Scientist: The target is a DUF6673 domain-containing protein from Lachnospiraceae: MIINGVELEYDFFDLEKMKKHDEALVELQKANARIMESESDPYQKMTAQMECIERFFDILFGHGSGTAICGSNNVREHLTAFRELEEEKNRQLDECRQMAKAIAEAEVQHARKPAPAAGKLSVPAPELNRSYEDIVAGIAERAKDESAR

The starting minibinder is: SLNRGEHFIANMVVFTPIALLLYKAKKSGPGRKRRLIARAQKILKDNRSKLPKVVVGILERKIAKSIAS

Modelled complex:
């Protein structure tokens, strides 16, 4: 992908890169909440928020990447760069959905004998269209329940 | 049910104009202060469903502080 003329590559479904991206997002959200809660003026807050976005890119792509990708002291450019990365994640997620759909269609054709009609799996089609976020949300709920023990 | 990245974008897009309005209200006379706070309240109201409850709480507390000052 290309963000602000910088050629970047990130496999959102490689396990280590997936974890790194999740951790970077959690850190970005925590830092932003601290900035929002603080007593600093809105111009200081915007400066700190841009720095958090730059650190987010540094975590994913290495030291110096954030300033190279996000450009100058422009809040809109920082948000645009972040949005472009999220759109690439969504493109990769859609590719995975299409592969899963193709595999499921192939399995139905393979099992075309009147297979176990009595064992019909009533899987709602919307769950196959659910995003990575829904899967992660389920994991977070389970972890929260375990913590409450 | 926005993903974490979409929540971050929504937080930034909604928080920044509210924060700027409250900052200007602090430096304004009573009439302009009231109008600026009302605009901040309207932005929060219009975007409440897009925001995590924690962020709504932060914004509500900041607006209330601005009214009291």
């Amino acid at each position: 992908m290309i963000i602000n003329g910088v050629e970047l590559e990130y496999d959102f479904f490689d396990l280590e890169k997936m974890k790194k991206h999740d951790e970077a997002l959690v850190e970005l959200q925590k830092a932003n909440a601290r900035i929002m809660e603080s007593e600093s003026d809105p111009y200081q807050k915007m400066t700190a928020q841009m720095e958090c976005i730059e650190r987010f890119f540094d975590i994913l792509f290495g030291h110096g990447s954030g300033t190279a990708i996000c450009g100058s002291n422009n809040v809109r450019e920082h948000l645009t760069a972040f949005r472009e990365l999220e759109e690439e994640k969504n493109r990769q997620l859609d590719e995975c959905r299409q592969m899963a759909k193709a595999i499921a269609e192939a399995e139905v054709q393979h099992a075309r004998k009147p297979a176990p009609a009595a064992g019909k799996l009533s899987v709602p089609a919307p769950e196959l269209n659910r995003s990575y976020e829904d899967i992660v949300a389920g994991i977070a709920e389970r972890a929260k329940d375990e913590s409450a023990r | 049910s926005l993903n974490r990245g979409e929540h971050f974008i929504a937080n930034m897009v909604v928080f920044t104009p509210i924060a700027l309005l409250l900052y200007k209200a602090k430096k304004s006379g009573p009439g302009r202060k009231r109008r600026l706070i009302a605009r901040a309240q309207k932005i929060l109201k219009d975007n409440r469903s897009k925001l995590p409850k924690v962020v709504v709480g932060i914004l509500e507390r900041k607006i209330a502080k601005s009214i009291a000052s």

Colleague: All structures and binding effects here are computed, not measured.

Scientist: Binder Ile58, in helix 3, rests against target Met36 and Glu37. What would you expect I58M to do to binding?

Colleague: Probably weaken it, according to the prediction, so the starting design remains our reference. The variant cannot be placed reliably on the target, which leaves no contacts to explain the loss.

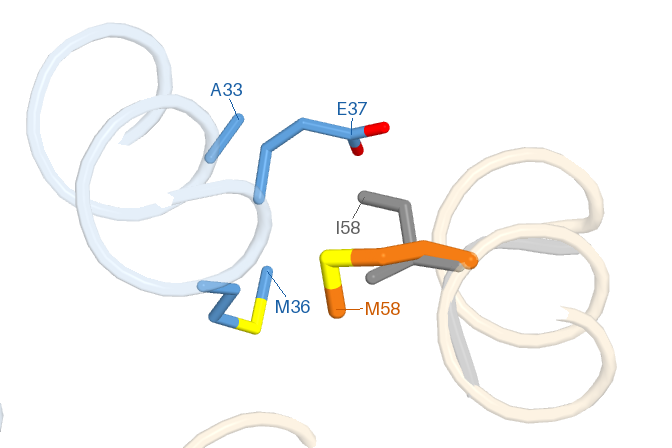
I58M overlaid on the reference pose near target Ala33, Met36 and Glu37, with the old side chain gray, the new one orange and target residues blue. These views use one predicted model apiece and draw its polar contacts as dashes; the text counts only contacts that most of the models share.

Scientist: In helix 1, binder Thr16 touches target Met46. Would T16I make the binder better?

Colleague: Yes, it is predicted to be far better. Ile16 still meets target Met46, and replacing a hydroxyl with hydrocarbon probably suits that greasy neighbour. Elsewhere, binder Phe15 gains target Gln49, binder Ile58 gains target Ala33, and binder Lys62 trades a hydrogen bond to the target's Met36 backbone for a salt bridge with Glu39. This becomes the reference.

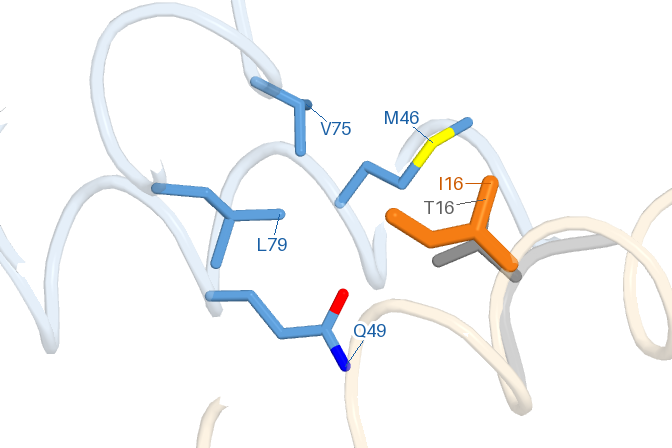
T16I with target Met46, Gln49, Val75 and Leu79.

Scientist: Binder Met12 lies against target Gln49 and Leu79, and binder Ile58 against target Ala33, Met36 and Glu37. Any binding penalty from M12L+I58Y?

Colleague: Yes, a large predicted penalty. No trustworthy bound arrangement emerges, so contacts offer no explanation, and neither change can be singled out.

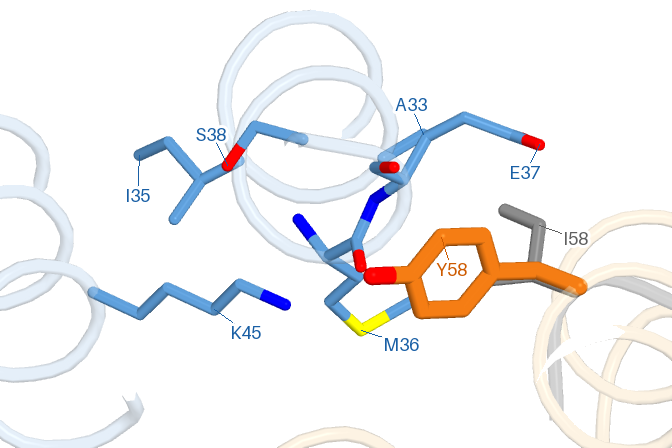
I58Y overlaid on the reference pose near target Ala33, Met36 and Glu37.

Scientist: Binder Ile9 touches target Phe82 and Arg83, while binder Val13, a helical turn along, has no steady partner. Tell me if I9L+V13E compromises binding.

Colleague: It doesn't; modelled binding strengthens, and both changes enter the reference. The binder shifts its pose, with Leu9 keeping the same partners and Glu13 forming a salt bridge to target Arg83. Pairing those opposite charges is a plausible reason, though this design doesn't separate the changes.

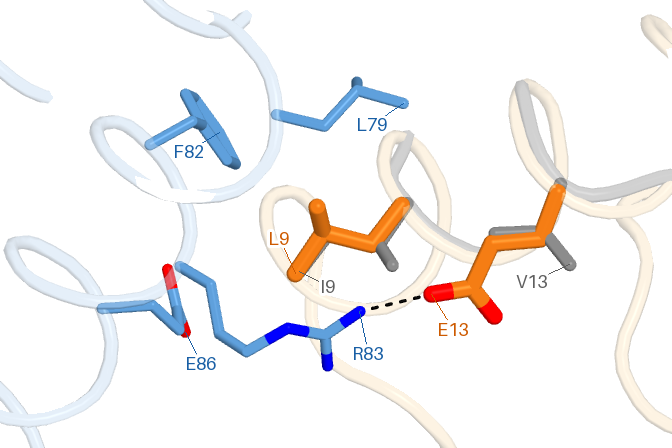
I9L+V13E with target Leu79, Phe82, Arg83 and Glu86.

Scientist: The binder's loop residue Asn3 grazes target Glu86 and Lys89, and its Met12 meets target Gln49 and Leu79. What is the net effect of N3T+M12F?

Colleague: A large net loss in predicted binding. Thr3 reaches target Glu133 and Phe12 adds target Val75, but binder Ile58 leaves target Ala33 and binder Lys62 loses its bridge to target Glu39. Perhaps the rigid ring disturbs how the binder sits, though either change could contribute.

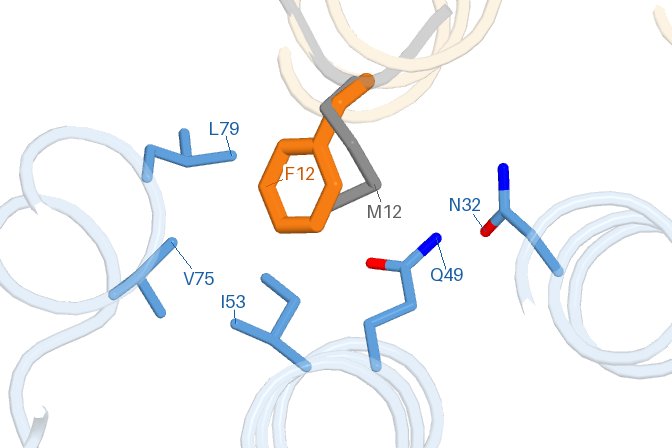
M12F with target Gln49, Val75 and Leu79.

Scientist: Starting from those same binder residues and contacts, would N3S+M12L outcompete the reference?

Colleague: No, it is expected to lose. Ser3 and Leu12 keep the old partners, yet helix 3 again gives up those contacts with target Ala33 and Glu39. Flexible methionine may fit position 12 better than a branched or aromatic side chain, but these paired changes cannot establish that.

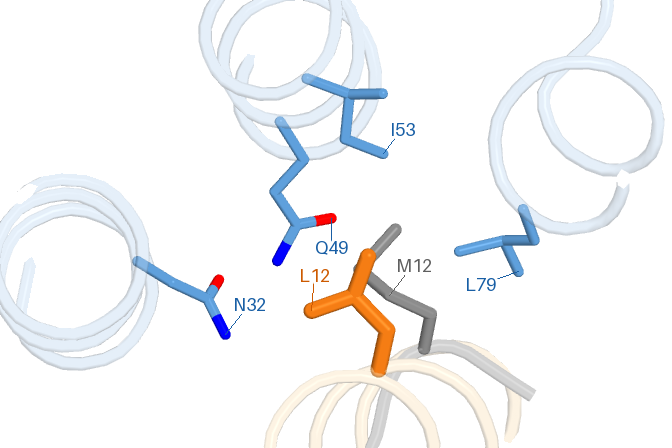
M12L with target Asn32, Gln49, Ile53 and Leu79.

Scientist: Binder Lys65, late in helix 3, forms a salt bridge with target Glu39. What would you expect K65V to do, if anything?

Colleague: Probably nothing; computed binding is about the same, and the reference keeps lysine. Val65 has no lasting contact with the target. The bridge may be dispensable because binder Lys62 also pairs with target Glu39.

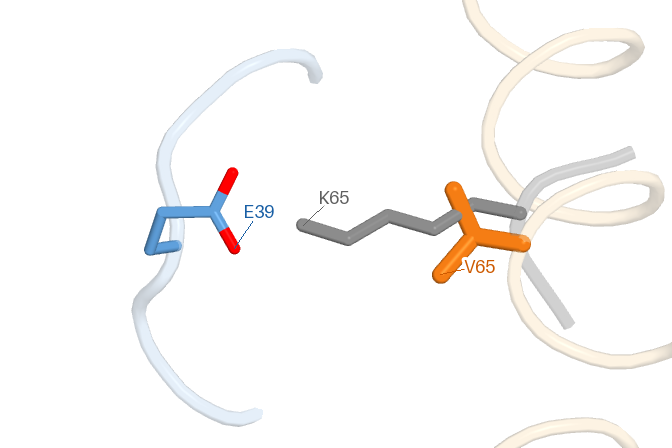
K65V with target Glu39.

Scientist: Back to binder Ile58, nestled against target Ala33, Met36 and Glu37. Would I58S improve the binder?

Colleague: Probably not; it looks far worse in the prediction. Ser58 hydrogen-bonds to target Glu37, but the old packing disappears, and binder Val55 comes away from target Met36. Binder Lys62 also lets go of target Glu37 and bonds to the neighbouring Met36 backbone. Since methionine fares poorly too, this spot seems to need isoleucine's shape as well as its hydrophobicity.

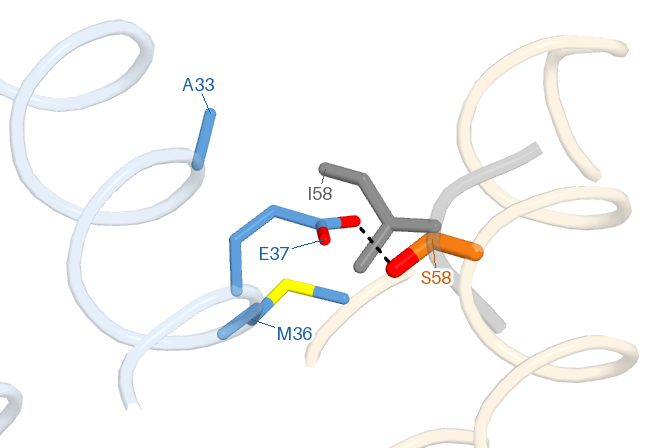
I58S with target Ala33, Met36 and Glu37.

Scientist: Binder Phe15 lies across target Met36, Lys45 and Gln49, and binder Leu20 covers target Pro42 and Tyr43. Any penalty from F15Y+L20V?

Colleague: Yes, a heavy one is predicted. Tyr15 loses target Lys45, and Val20 leaves its old partners and only brushes target Met46. Target Met36 now touches binder Asn11 and Leu59 in place of Val55. Valine may be too short, or the added hydroxyl awkward to accommodate, or both.

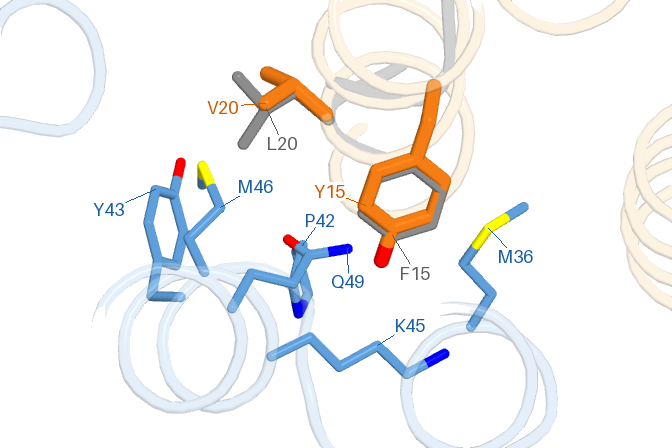
F15Y+L20V with target Met36, Pro42, Tyr43, Lys45, Met46 and Gln49.

Scientist: Binder Phe8 sits among target Leu28, Asn32, Ile53 and Phe82, while binder Asn11 just reaches target Asn32. Tell me if F8E+N11L compromises binding.

Colleague: Yes, modelled binding is severely compromised. The pose moves, and Glu8 leaves the hydrophobic residues to touch target Gln29 and hydrogen-bond with Asn32. Leu11 settles against target Asn32 and Met36, while binder Arg4 loses target Val26 and Gln29. Burying a charge is costly, so glutamate probably cannot stand in for the ring, although the leucine may share the blame.

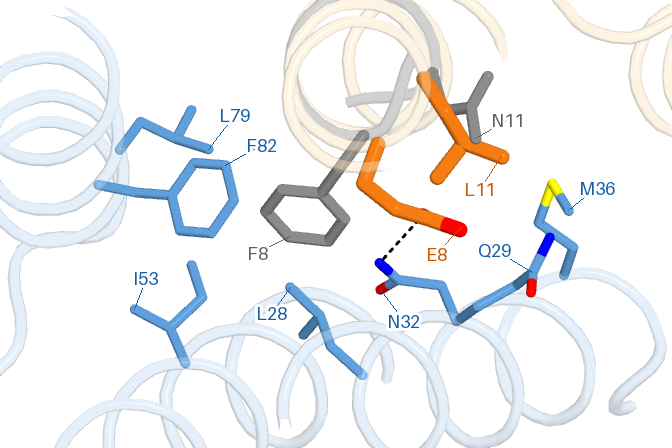
F8E+N11L with target Leu28, Gln29, Asn32, Met36, Ile53 and Phe82.

Scientist: Binder Tyr23, toward the end of helix 1, leans on target Asp41, Pro42 and Tyr43. What is the net effect of Y23H?

Colleague: No net effect is predicted, and the reference keeps tyrosine. The smaller His23 holds only target Pro42, which suggests that the other contacts at this edge add little.

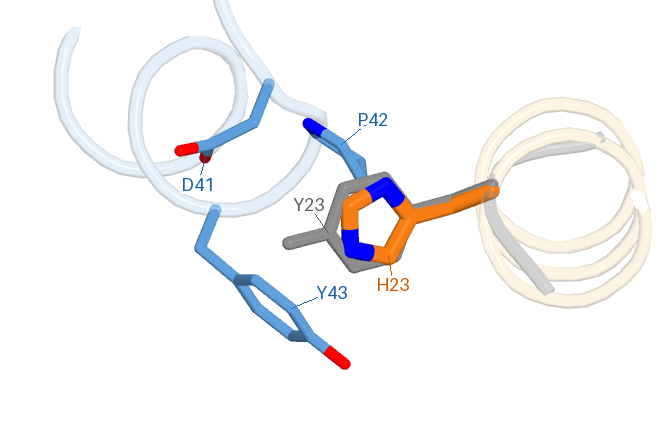
Y23H with target Asp41, Pro42 and Tyr43.

Scientist: Binder Asn3 has only glancing contact with target Glu86 and Lys89, as does binder Asn11 with target Asn32. Would N3R+N11Y outcompete the reference?

Colleague: No, it is expected to lose by a wide margin. Arg3 finds no steady partner. Tyr11 presses on target Asn32 and Met36, while binder Val55 loses target Met36 and binder Ile58 loses target Ala33. The bulky ring may crowd helix 3 off this patch, though its effect isn't separated from the arginine's.

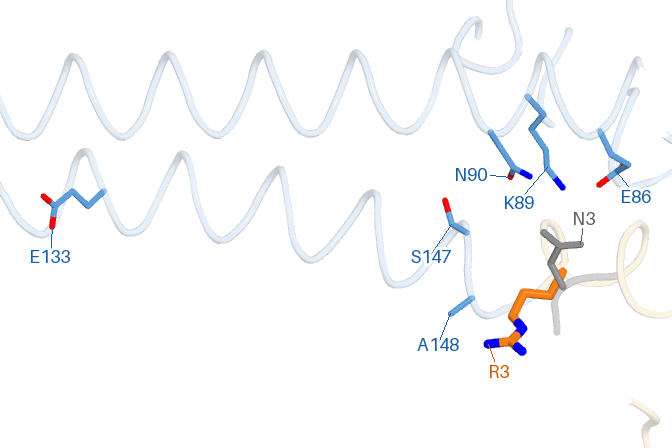
N3R with target Glu86, Lys89 and Glu133.

Scientist: Take that lightly engaged Asn3 together with Pro52, a binder loop residue with no stable target contact. What would you expect from N3T+P52T?

Colleague: Stronger binding, by the prediction, and this becomes the reference. Thr3 skims target Ser131 and Glu133 as well as Glu86 and Lys89, Thr52 grazes target Gln29, and binder Leu9 gains target Leu79. Such modest contacts don't clearly explain the gain or assign it to either change. They come with N3T, though, which makes M12F the likelier culprit in N3T+M12F.

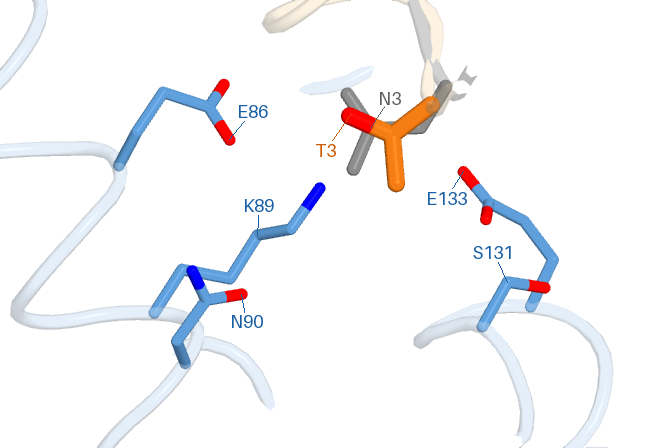
N3T with target Glu86, Lys89, Ser131 and Glu133.

Scientist: Binder Phe8 occupies the pocket of target Leu28, Asn32, Ile53 and Phe82, and binder Arg61 forms a salt bridge with target Glu37. Would F8W+R61I make the binder better?

Colleague: Probably not; computed binding is far worse. Trp8 keeps the pocket contacts and adds target Gln29 and Leu79, while Ile61 makes no steady contact. An oversized ring, the missing bridge or both could be responsible. Touching more of the target need not mean fitting it better.

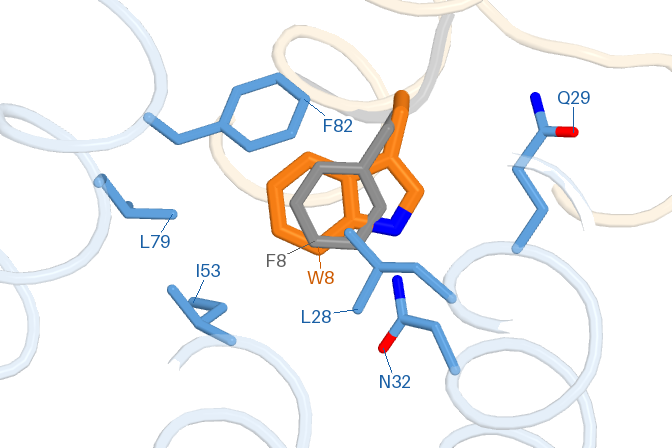
F8W with target Leu28, Gln29, Asn32, Ile53, Leu79 and Phe82.

Scientist: With binder Phe8 in that pocket and binder Leu20 on target Pro42 and Tyr43, is there any penalty from F8Q+L20E?

Colleague: Yes, a steep predicted penalty. Gln8 touches target Leu25, Leu28, Gln29 and Phe82 but misses Ile53 and Asn32. Glu20 scarcely reaches target Pro42 and Met46, and binder Tyr23 loses target Tyr43. Both changes put polar groups against largely nonpolar surfaces, so either could hurt.

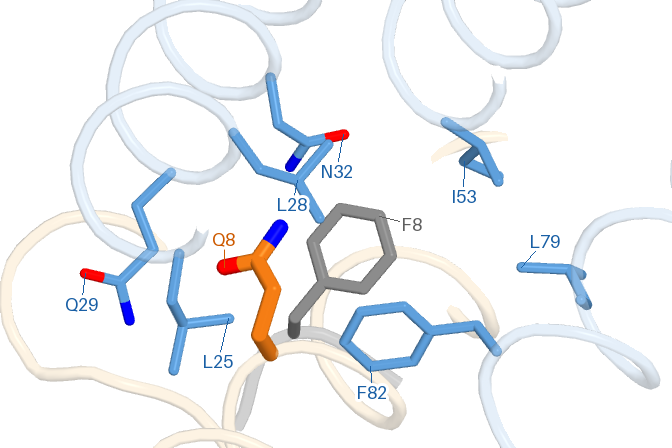
F8Q with target Leu25, Leu28, Gln29, Ile53 and Phe82.

Scientist: Binder Leu9 contacts target Leu79, Phe82 and Arg83, and binder Tyr23 still meets target Asp41, Pro42 and Tyr43. Tell me if L9I+Y23H compromises binding.

Colleague: No, modelled binding is about level, so the reference stands. Ile9 drops target Leu79, His23 keeps only target Pro42, and binder Arg4 loses a salt bridge with target Asp22. Position 9 seems to accept either isomer, which hints that V13E matters more in I9L+V13E.

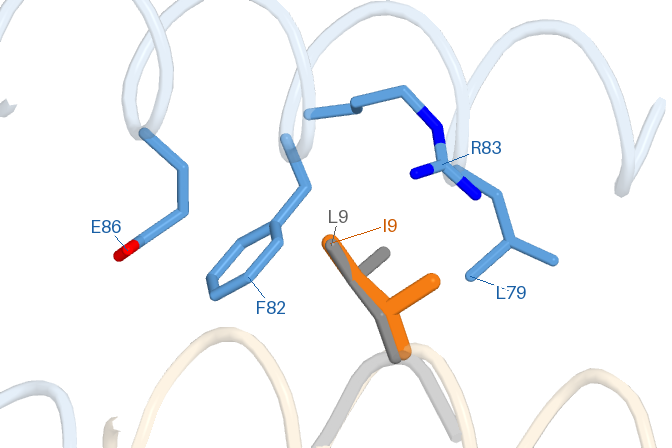
L9I with target Leu79, Phe82, Arg83 and Glu86.

Scientist: F8M replaces the binder's ring among target Leu28, Asn32, Ile53 and Phe82. Would that design outcompete the reference?

Colleague: No, it is predicted to fall far behind. Met8 gains target Gln29 but loses Ile53. Binder Met12 picks up target Leu28 and Ile53, while binder Arg4 loses target Val26 and Gln29, and binder Leu9 loses target Leu79. This change stands alone and suggests that hydrophobicity is not enough: the pocket probably favors phenylalanine's flat, rigid shape.

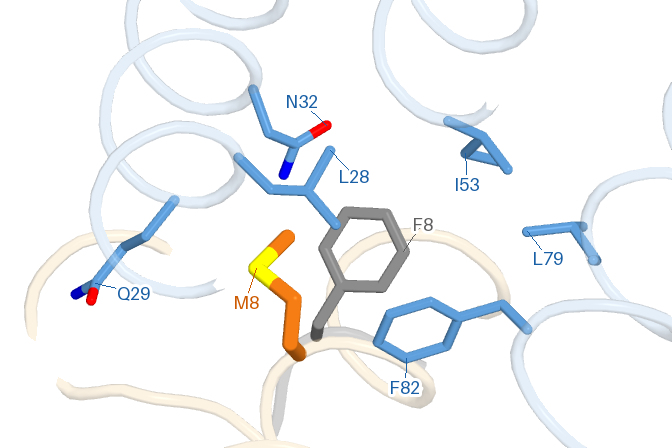
F8M with target Leu28, Gln29, Asn32, Ile53, Leu79 and Phe82.

Scientist: Which design is best overall?

Colleague: The one carrying N3T+I9L+V13E+T16I+P52T. It is predicted to bind far better than the start, with a confidently modelled interface: SLTRGEHFLANMEVFIPIALLLYKAKKSGPGRKRRLIARAQKILKDNRSKLTKVVVGILERKIAKSIAS

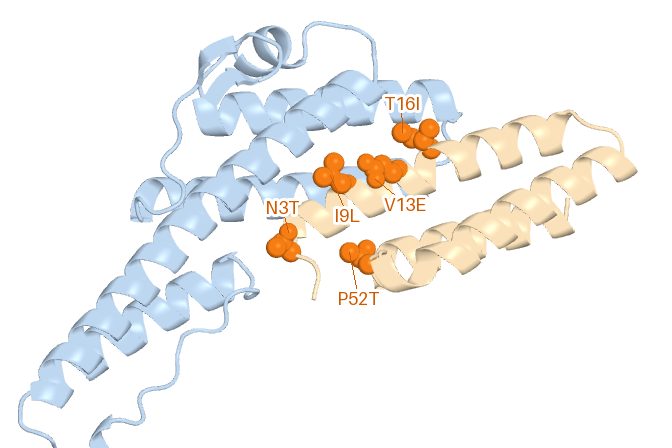
The whole complex, with the target pale blue, the binder pale orange and side chains that differ from the start as orange spheres.

Scientist: What does this target want from a binder?

Colleague: The predictions favor a closely fitted hydrophobic face on helix 1. The clearest preferences are binder Phe8, in the pocket lined by target Leu28, Ile53 and Phe82, and binder Ile16 against target Met46. Paired changes also support keeping the binder's flexible Met12, aromatic Phe15 and nonpolar Leu20. On helix 3, they favor the branched Ile58, which joins binder Val55 against target Met36.

Around that core, the favored design pairs binder Glu13 with target Arg83, and binder Arg61 and Lys62 with target Glu37 and Glu39, respectively. Threonines at binder positions 3 and 52 help as a pair. There appears to be room for leucine or isoleucine at position 9, histidine at 23 and valine at 65.

The predictions argue against polar or charged replacements in the core, and against reshaping its side chains even when they stay hydrophobic. They also suggest caution with extra bulk at binder position 11, and with any change that draws helix 3 away from target Ala33 and Met36.